Client: The target is a LIM zinc-binding domain-containing protein from Tylenchina: MHIPGNNPPLCDICSEPVDFTEPKVKIQKQIIHKECFKCIICDEQLEIGCCAMDHGLCRYFGPMWFCQVHMGLGSGEKYALMKQRMQEMRQK

The starting nanobody, numbered sequentially along its chain, is: QVQLQESGGGLVQAGGSLRLSCAASGTTSDIHIMGWYRQAPGKERELVASITRRGVTKYADSVKGRFTISRDNAKNTVYLQMNSLKPEDTAVYYCAVSLFRYRGLFREYAYWGQGTQVTVSS

In silico complex, binder last:
């Protein structure tokens, strides 16, 4: 069995290469830059075991992760908060 | 607020070439994703090409091999080189940029240009 060559994997969040020298998280068949492994609502750095995806939202928008504070919210509220954050960022 | 200045559209004969440009201003934040969508009359807006900050590209199947997307990060400018143009490429082309790193949310949270018409005559 041959190991793949020089092509680094792409981060499942940002789609940029994850160089072998960069910190990364491997979780649920995803490879994610440590810098990208943050709550989509509040940008808190995530740790394995203290976060979750929302399967409903991931079906429509792809992988996204929520911190312990936000992971317990209903999908509608998560979406509303995500939308609000993105609207606030666009207005600045 | 991000402001987008599109240029380069127009009328061209089939087989010809055009180069679209879009310069983004009004932000100190990094622009993570830049790209182009197009919309023909009676059709939904569709992705033509996108490019990440480090140059990872994605193309619609209908334009692969004919269109090339590139960006100049120092100028916050994205380009679309369109070669071997066909009448089917006729559409309004919209520049799109996102400050958010999630490629899966690009369509939903991008800033949009006003659009530039590309018309390819037979």
């Amino acid at each position: 069995m041959h190991i793949p060559g020089n092509n680094p994997p792409l981060c499942d969040i940002c789609s940029e290469p994850v160089d072998f020298t960069e910190p990364k998280v491997k979780i649920q068949k995803q490879i994610i830059h440590k810098e990208c492994f943050k709550c989509i609502i509040c940008d808190e750095q995530l740790e394995i075991g203290c976060c979750a995806m929302d399967h409903g939202l991931c079906r429509y928008f792809g992988p996204m992760w929520f911190c312990q504070v936000h992971m317990g919210l209903g999908s509608g509220e998560k979406y509303a908060l995500m939308k609000q954050r993105m609207q606030e960022m666009r207005q600045k | 607020q991000v402001q987008l200045q599109e240029s380069g559209g127009g009328l061209v004969q089939a087989g010809g070439s055009l180069r679209l440009s879009c310069a983004a201003s009004g932000t100190t934040s990094d622009i993570h994703i830049m790209g182009w969508y197009r919309q023909a009359p009676g059709k939904e807006r569709e992705l033509v090409a996108s490019i990440t900050r480090r140059g990872v590209t994605k193309y619609a199947d209908s334009v692969k091999g004919r269109f090339t997307i590139s960006r100049d990060n120092a100028k916050n400018t994205v380009y679309l080189q369109m070669n071997s143009l066909k009448p089917e490429d006729t559409a309004v082309y919209y520049c799109a940029v996102s400050l958010f790193r999630y490629r899966g949310l690009f369509r939903e949270y991008a800033y949009w240009g006003q659009g530039t018409q590309v018309t390819v005559s037979s």

Consultant: Every structure and change in binding here comes from prediction, not measurement.

Client: Does changing the binder's Tyr102 to Trp and Tyr109 to Ala leave binding unchanged?

Consultant: No, predicted binding goes up, and this mutant becomes the working design. Trp102 rests on target Ile13 and Ile40 as tyrosine did, perhaps covering these hydrophobic side chains more fully. Ala109 keeps target Met86 but gives up Lys83. Binder Arg101 gains a hydrogen bond to the target's Glu35 backbone, and binder Leu105 and Glu108 gain packing, although Arg54 loses its salt bridge to target Glu22. Either substitution could be responsible.

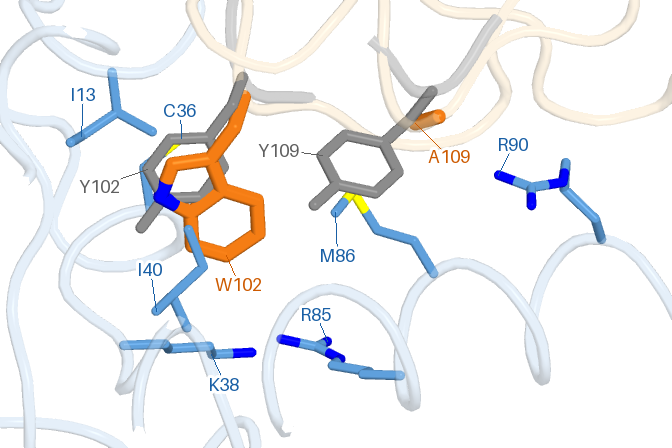
Tyr102 to Trp and Tyr109 to Ala, with old side chains gray, new ones orange, and target residues, including Ile13, Ile40 and Met86, blue. Only one of the repeated predictions is pictured each time, with dashes for its possible hydrogen bonds; only those that persist from model to model count as bonds in the text.

Client: With Leu105 to Ile and Glu108 to Trp, does it still hold on as well?

Consultant: No, it is predicted to hold on far less well. Leu105 nestles among target Ile40, Phe61, Met64, Met82 and Met86, whereas isoleucine, branched nearer the backbone, reaches only Met86. Hydrophobicity alone seems insufficient here. Position 108 also loses its backbone hydrogen bond to target Arg90.

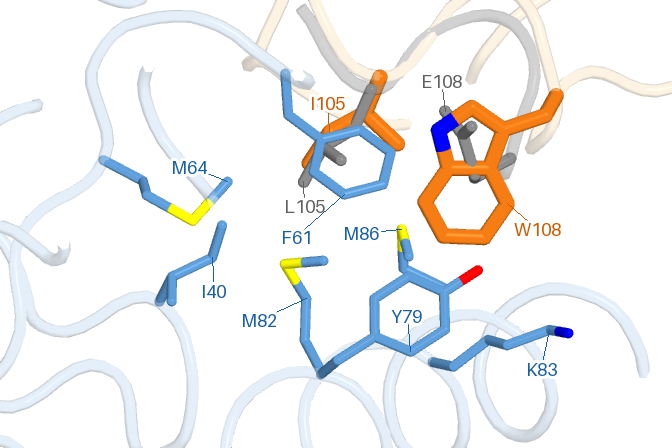
Leu105 to Ile and Glu108 to Trp, with target Phe61, Met82 and Met86.

Client: Should Thr27 to Ser with Val56 to Thr be considered a downgrade?

Consultant: No, essentially a lateral move in the predictions, so neither is kept. Position 27 grazes target Lys92 either way. Thr56 trades valine's contact with target Leu10 for packing and a hydrogen bond at Ser15, apparently an even exchange.

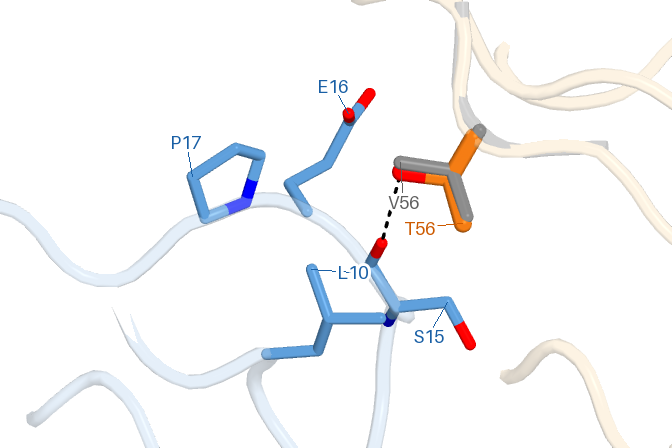
Val56 to Thr, with target Leu10 and Ser15.

Client: Do Arg54 to Asp and Trp102 to Ser make this a weaker binder?

Consultant: Yes, a far weaker one by prediction. No reliable bound arrangement emerges, so the new contacts are unknown. Serine presumably cannot cover target Ile13 and Ile40 as tryptophan does, and aspartate would put a negative charge where arginine lies against the target's acidic Glu16.

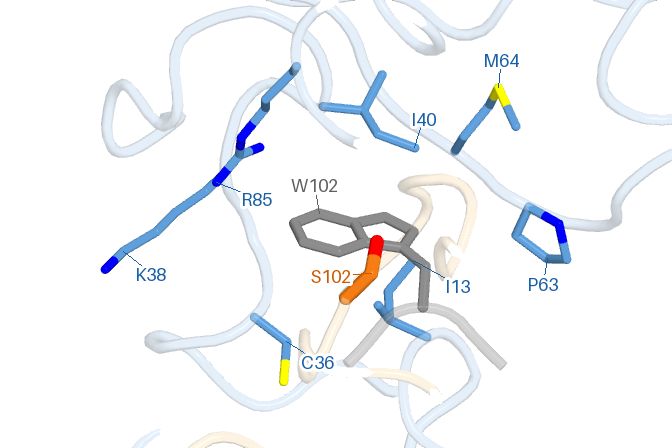
Trp102 to Ser, laid onto the working design's pose, with target Ile13 and Ile40.

Client: Rate Trp102 to Gln plus Gly104 to Met as positive, negative or null for affinity.

Consultant: Strongly negative, the predictions say. Gln102 still meets target Ile13 and Ile40, but a polar amide is probably a poor partner for them. Met104 reaches target Ile13, Phe61 and Pro63, where glycine only brushed Phe61. Meanwhile, binder Leu105 loses target Met64, and Arg101 loses its hydrogen bond to target Glu35.

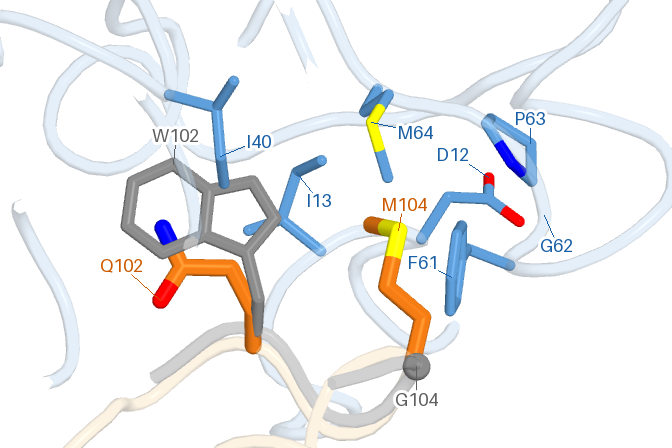
Trp102 to Gln and Gly104 to Met, with target Ile13, Ile40, Phe61 and Pro63.

Client: Were the binder to carry Leu105 to Ala and Arg107 to Glu, how would it fare?

Consultant: It is expected to fare worse than the working design. Of leucine's hydrophobic partners on the target, alanine retains only Met86, probably leaving space unfilled. Position 107 has no lasting contact in either form, though its charge reversal could still matter.

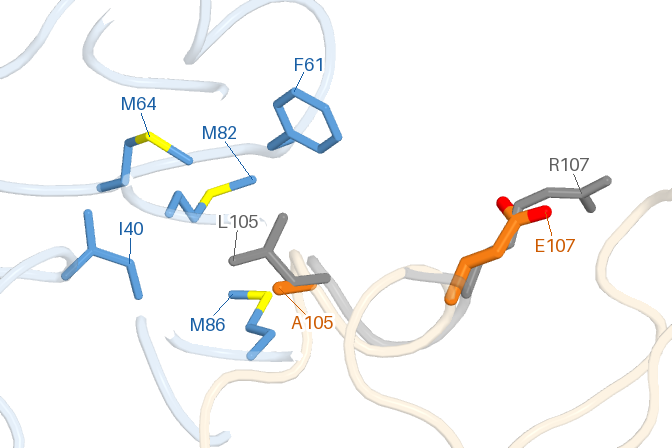
Leu105 to Ala and Arg107 to Glu, with target Ile40, Phe61 and Met86.

Client: Does Trp102 to Leu with Ala109 to Gly leave binding unchanged?

Consultant: No, computed binding goes down. Leu102 keeps target Ile13 but exchanges Ile40 for Met64. Gly109, lacking alanine's methyl group, only skims target Met86 and Arg90. Both substitutions plausibly loosen the fit, and binder Arg101 again loses its bond to target Glu35.

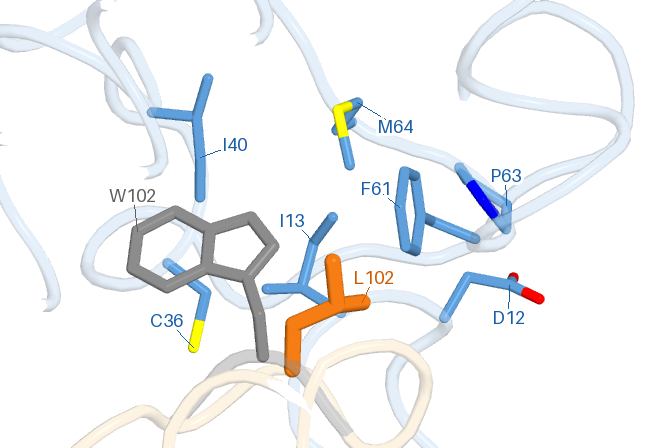
Trp102 to Leu, with target Ile13, Ile40 and Met64.

Client: Does the mutant with Arg101 to Pro and Ala109 to Gln hold on as well as before?

Consultant: No, its modelled hold is weaker. Arg101 lies against target Cys36 and hydrogen-bonds to the Glu35 backbone; proline, which cannot donate a hydrogen bond, touches Cys14 instead. Gln109 keeps target Met86. Binder Arg103 and Leu105 also shed contacts, suggesting a shift in the CDR3 loop.

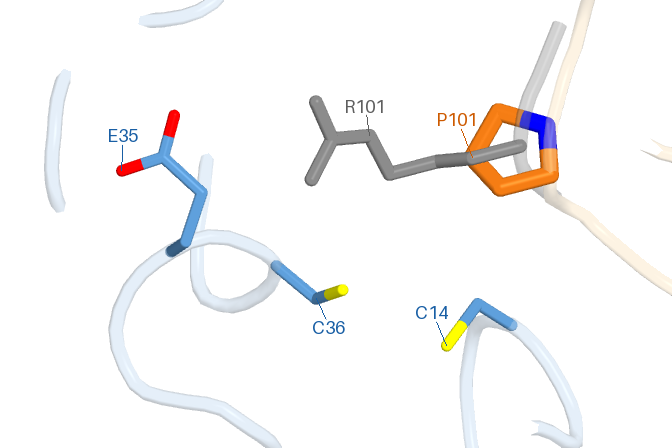
Arg101 to Pro, with target Cys14, Glu35 and Cys36.

Client: Would you consider His32 to Lys with Leu105 to Trp a downgrade?

Consultant: No, a predicted upgrade, and both enter the working design. Trp105 keeps target Phe61, Met82 and Met86 and reaches Tyr79, while giving up Ile40 and Met64. Its broad ring plausibly suits this aromatic, methionine-rich surface. Binder Arg101 also picks up target Ile13. Neither residue at 32 makes steady contact, but an indirect contribution remains possible.

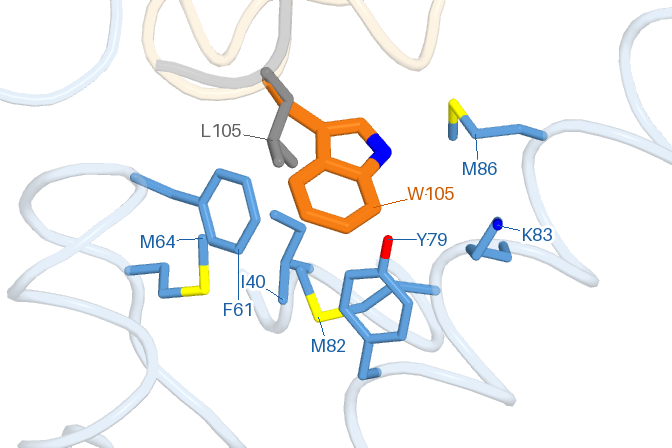
Leu105 to Trp, with target Phe61, Tyr79, Met82 and Met86.

Client: Can you tell me whether Thr52 to Ile and Trp102 to Phe weaken the binder?

Consultant: Yes, predicted binding is much weaker. Ile52 lacks the hydroxyl with which threonine bonds to target Glu16, and binder Arg53 loses its backbone bond to that glutamate too. Phe102 preserves contact with target Ile13 and Ile40, yet binder Arg101 loses a salt bridge to target Glu35. The lost polar links may explain much of the drop, though the smaller ring could contribute.

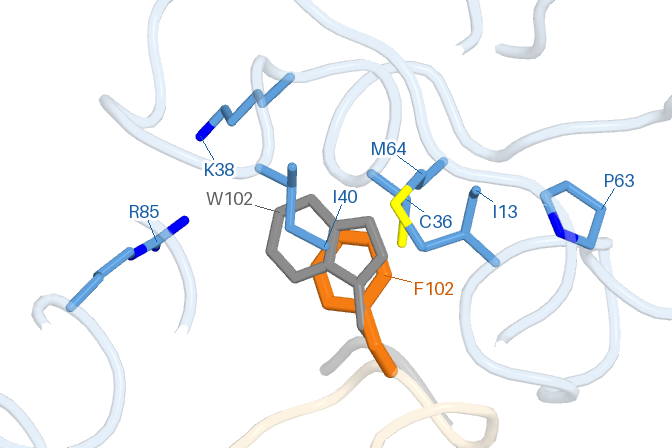
Trp102 to Phe, with target Ile13 and Ile40.

Client: How do you rate Phe100 to Thr with Glu108 to Gln for affinity?

Consultant: Negative, going by the predictions. Phe100 spans target Ile40, Arg85, Met86 and Met89, while the shorter threonine reaches only the methionines. Gln108 stays against target Phe61 but loses the backbone hydrogen bond to Arg90. Either loss could matter.

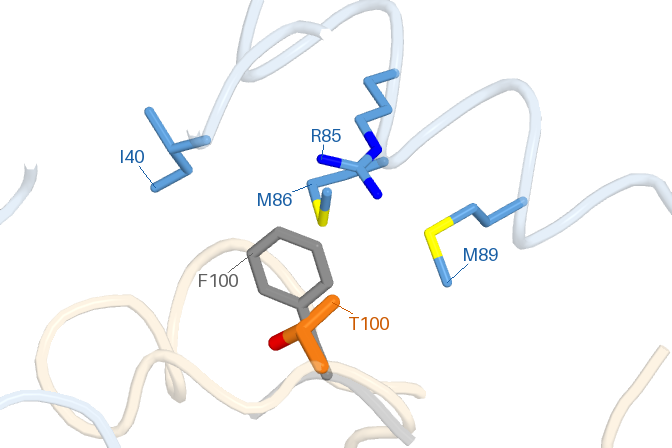
Phe100 to Thr, with target Ile40, Arg85, Met86 and Met89.

Client: How would a binder carrying Arg103 to Ile and Tyr111 to Glu fare?

Consultant: It is predicted to be on par with the working design, which stays. Ile103 preserves the contact with target Ser15 and the backbone-to-backbone hydrogen bond with Ile13, which needs no particular side chain. Glu111 lies against target Arg90 as tyrosine did. Both positions appear tolerant.

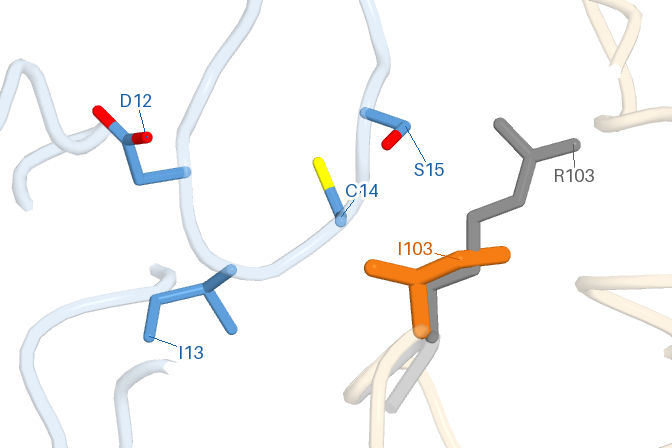
Arg103 to Ile, with target Ile13 and Ser15.

Client: Is binding unchanged by Phe100 to Thr and Trp105 to Leu?

Consultant: No, modelled binding goes down. Thr100 now touches only target Met86, and Leu105 regains target Ile40 but misses Tyr79 and Met82. New contacts from binder Trp102 and Arg103 apparently cannot make up for removing both aromatic side chains.

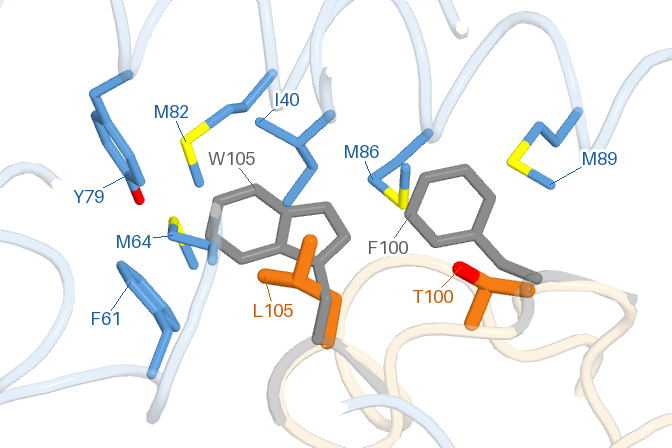
Phe100 to Thr and Trp105 to Leu, with target Ile40, Tyr79, Met82 and Met86.

Client: With Arg53 to Lys and Phe100 to Leu, does it hold the target as well?

Consultant: No, the computed hold is far weaker. Lys53 keeps the backbone bond to target Glu16. Leu100 keeps target Met86 and Met89 but loses Ile40 and Arg85, and binder Arg101 loses its salt bridge to target Glu35. Leucine seems to lack the flat ring's reach, although its effect is not isolated.

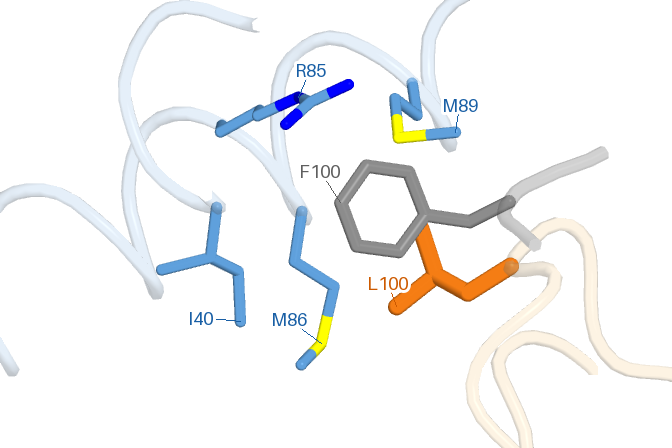
Phe100 to Leu, with target Ile40, Arg85, Met86 and Met89.

Client: Is Val56 to Ser with Phe100 to Tyr a downgrade?

Consultant: Yes, a large predicted downgrade. Tyr100 hydrogen-bonds to target Arg85 and the Ile40 backbone but leaves Met86. Ser56 swaps contact with target Leu10 for a bond to the Ser15 backbone. Polar groups must shed water to form such bonds, so these may not repay the lost hydrophobic packing.

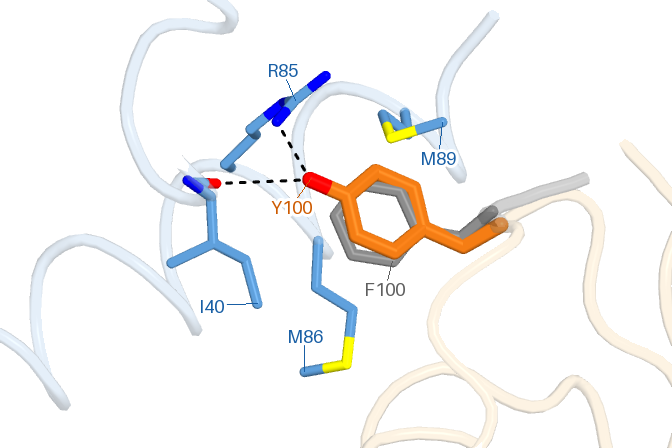
Phe100 to Tyr, with target Ile40, Arg85, Met86 and Met89.

Client: I wonder whether Phe100 to Trp and Ala110 to Val make it a weaker binder.

Consultant: Yes, it is expected to be far weaker, and the mutant cannot be placed on the target with confidence. Tryptophan may be too bulky for phenylalanine's site, or valine may disturb Ala110's backbone bond to target Arg90, but both ideas are conjecture.

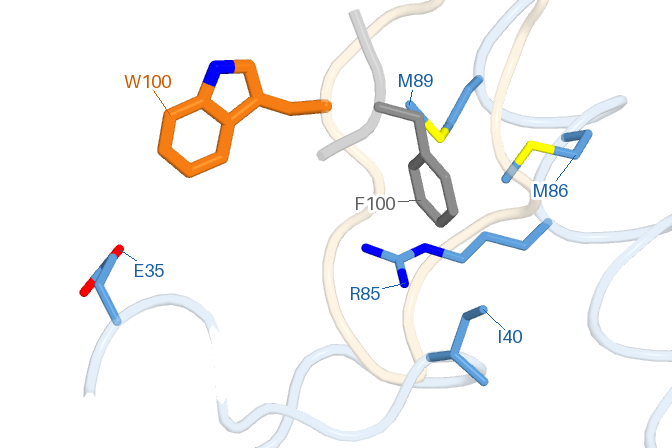
Phe100 to Trp, laid onto the working design's pose, with target Ile40, Arg85 and Met86.

Client: Rate Ile33 to Ser with Leu99 to Asn: positive, negative or null?

Consultant: Positive for predicted affinity, so both join the working design. Neither original residue touches the target steadily, nor does Ser33, and Asn99 merely brushes target Met89. The contacts do not explain this gain.

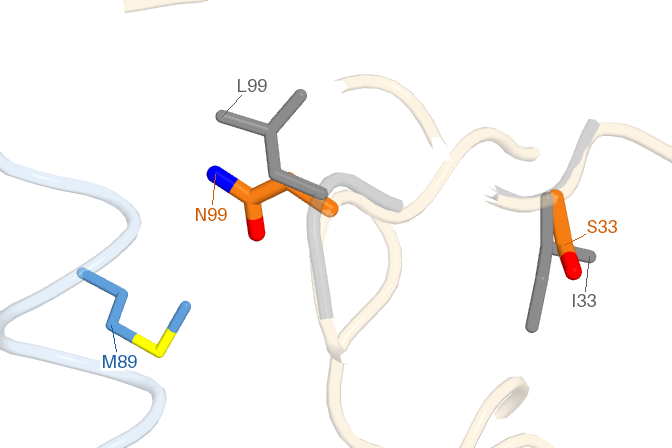
Ile33 to Ser and Leu99 to Asn, with target Met89.

Client: Which design comes out best overall?

Consultant: This last one, predicted to bind far better than the start. It carries His32 to Lys, Ile33 to Ser, Leu99 to Asn, Tyr102 to Trp, Leu105 to Trp and Tyr109 to Ala.

Its sequence is: QVQLQESGGGLVQAGGSLRLSCAASGTTSDIKSMGWYRQAPGKERELVASITRRGVTKYADSVKGRFTISRDNAKNTVYLQMNSLKPEDTAVYYCAVSNFRWRGWFREAAYWGQGTQVTVSS

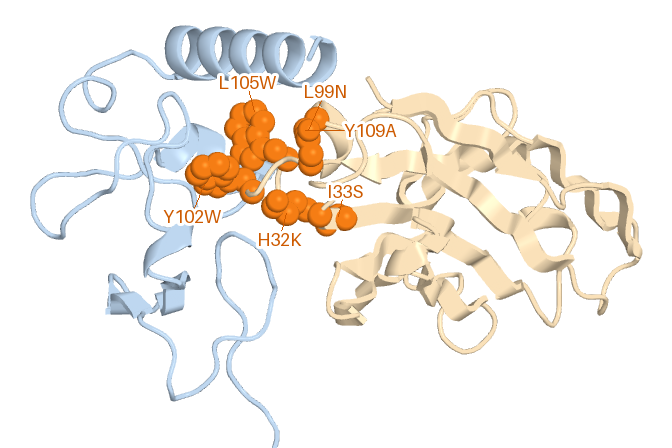
The final complex, with the target pale blue, the binder pale orange, and side chains that differ from the start as orange spheres.

Client: So what does this target want from a binder?

Consultant: The predictions favor an aromatic CDR3 core on the target's hydrophobic surface: Phe100 against target Ile40, Arg85, Met86 and Met89; Trp102 against target Ile13 and Ile40; and Trp105 against target Phe61, Tyr79, Met82 and Met86. Around that core they favor polar anchors. The binder's Thr52 hydroxyl and the backbone at 53 and 54 engage target Glu16, Arg101 pairs with target Glu35, and the backbone at 108 and 109 bonds to target Arg90. A small alanine suits binder position 109, while 27, 103 and 111 look more forgiving.

Substitutions come in pairs here, so each preference is an inference. Still, the predictions argue against smaller or polar side chains at binder positions 102 and 105, against shrinking, enlarging or adding a hydroxyl to Phe100, and against giving up the hydrogen bonds of Thr52 and Arg101.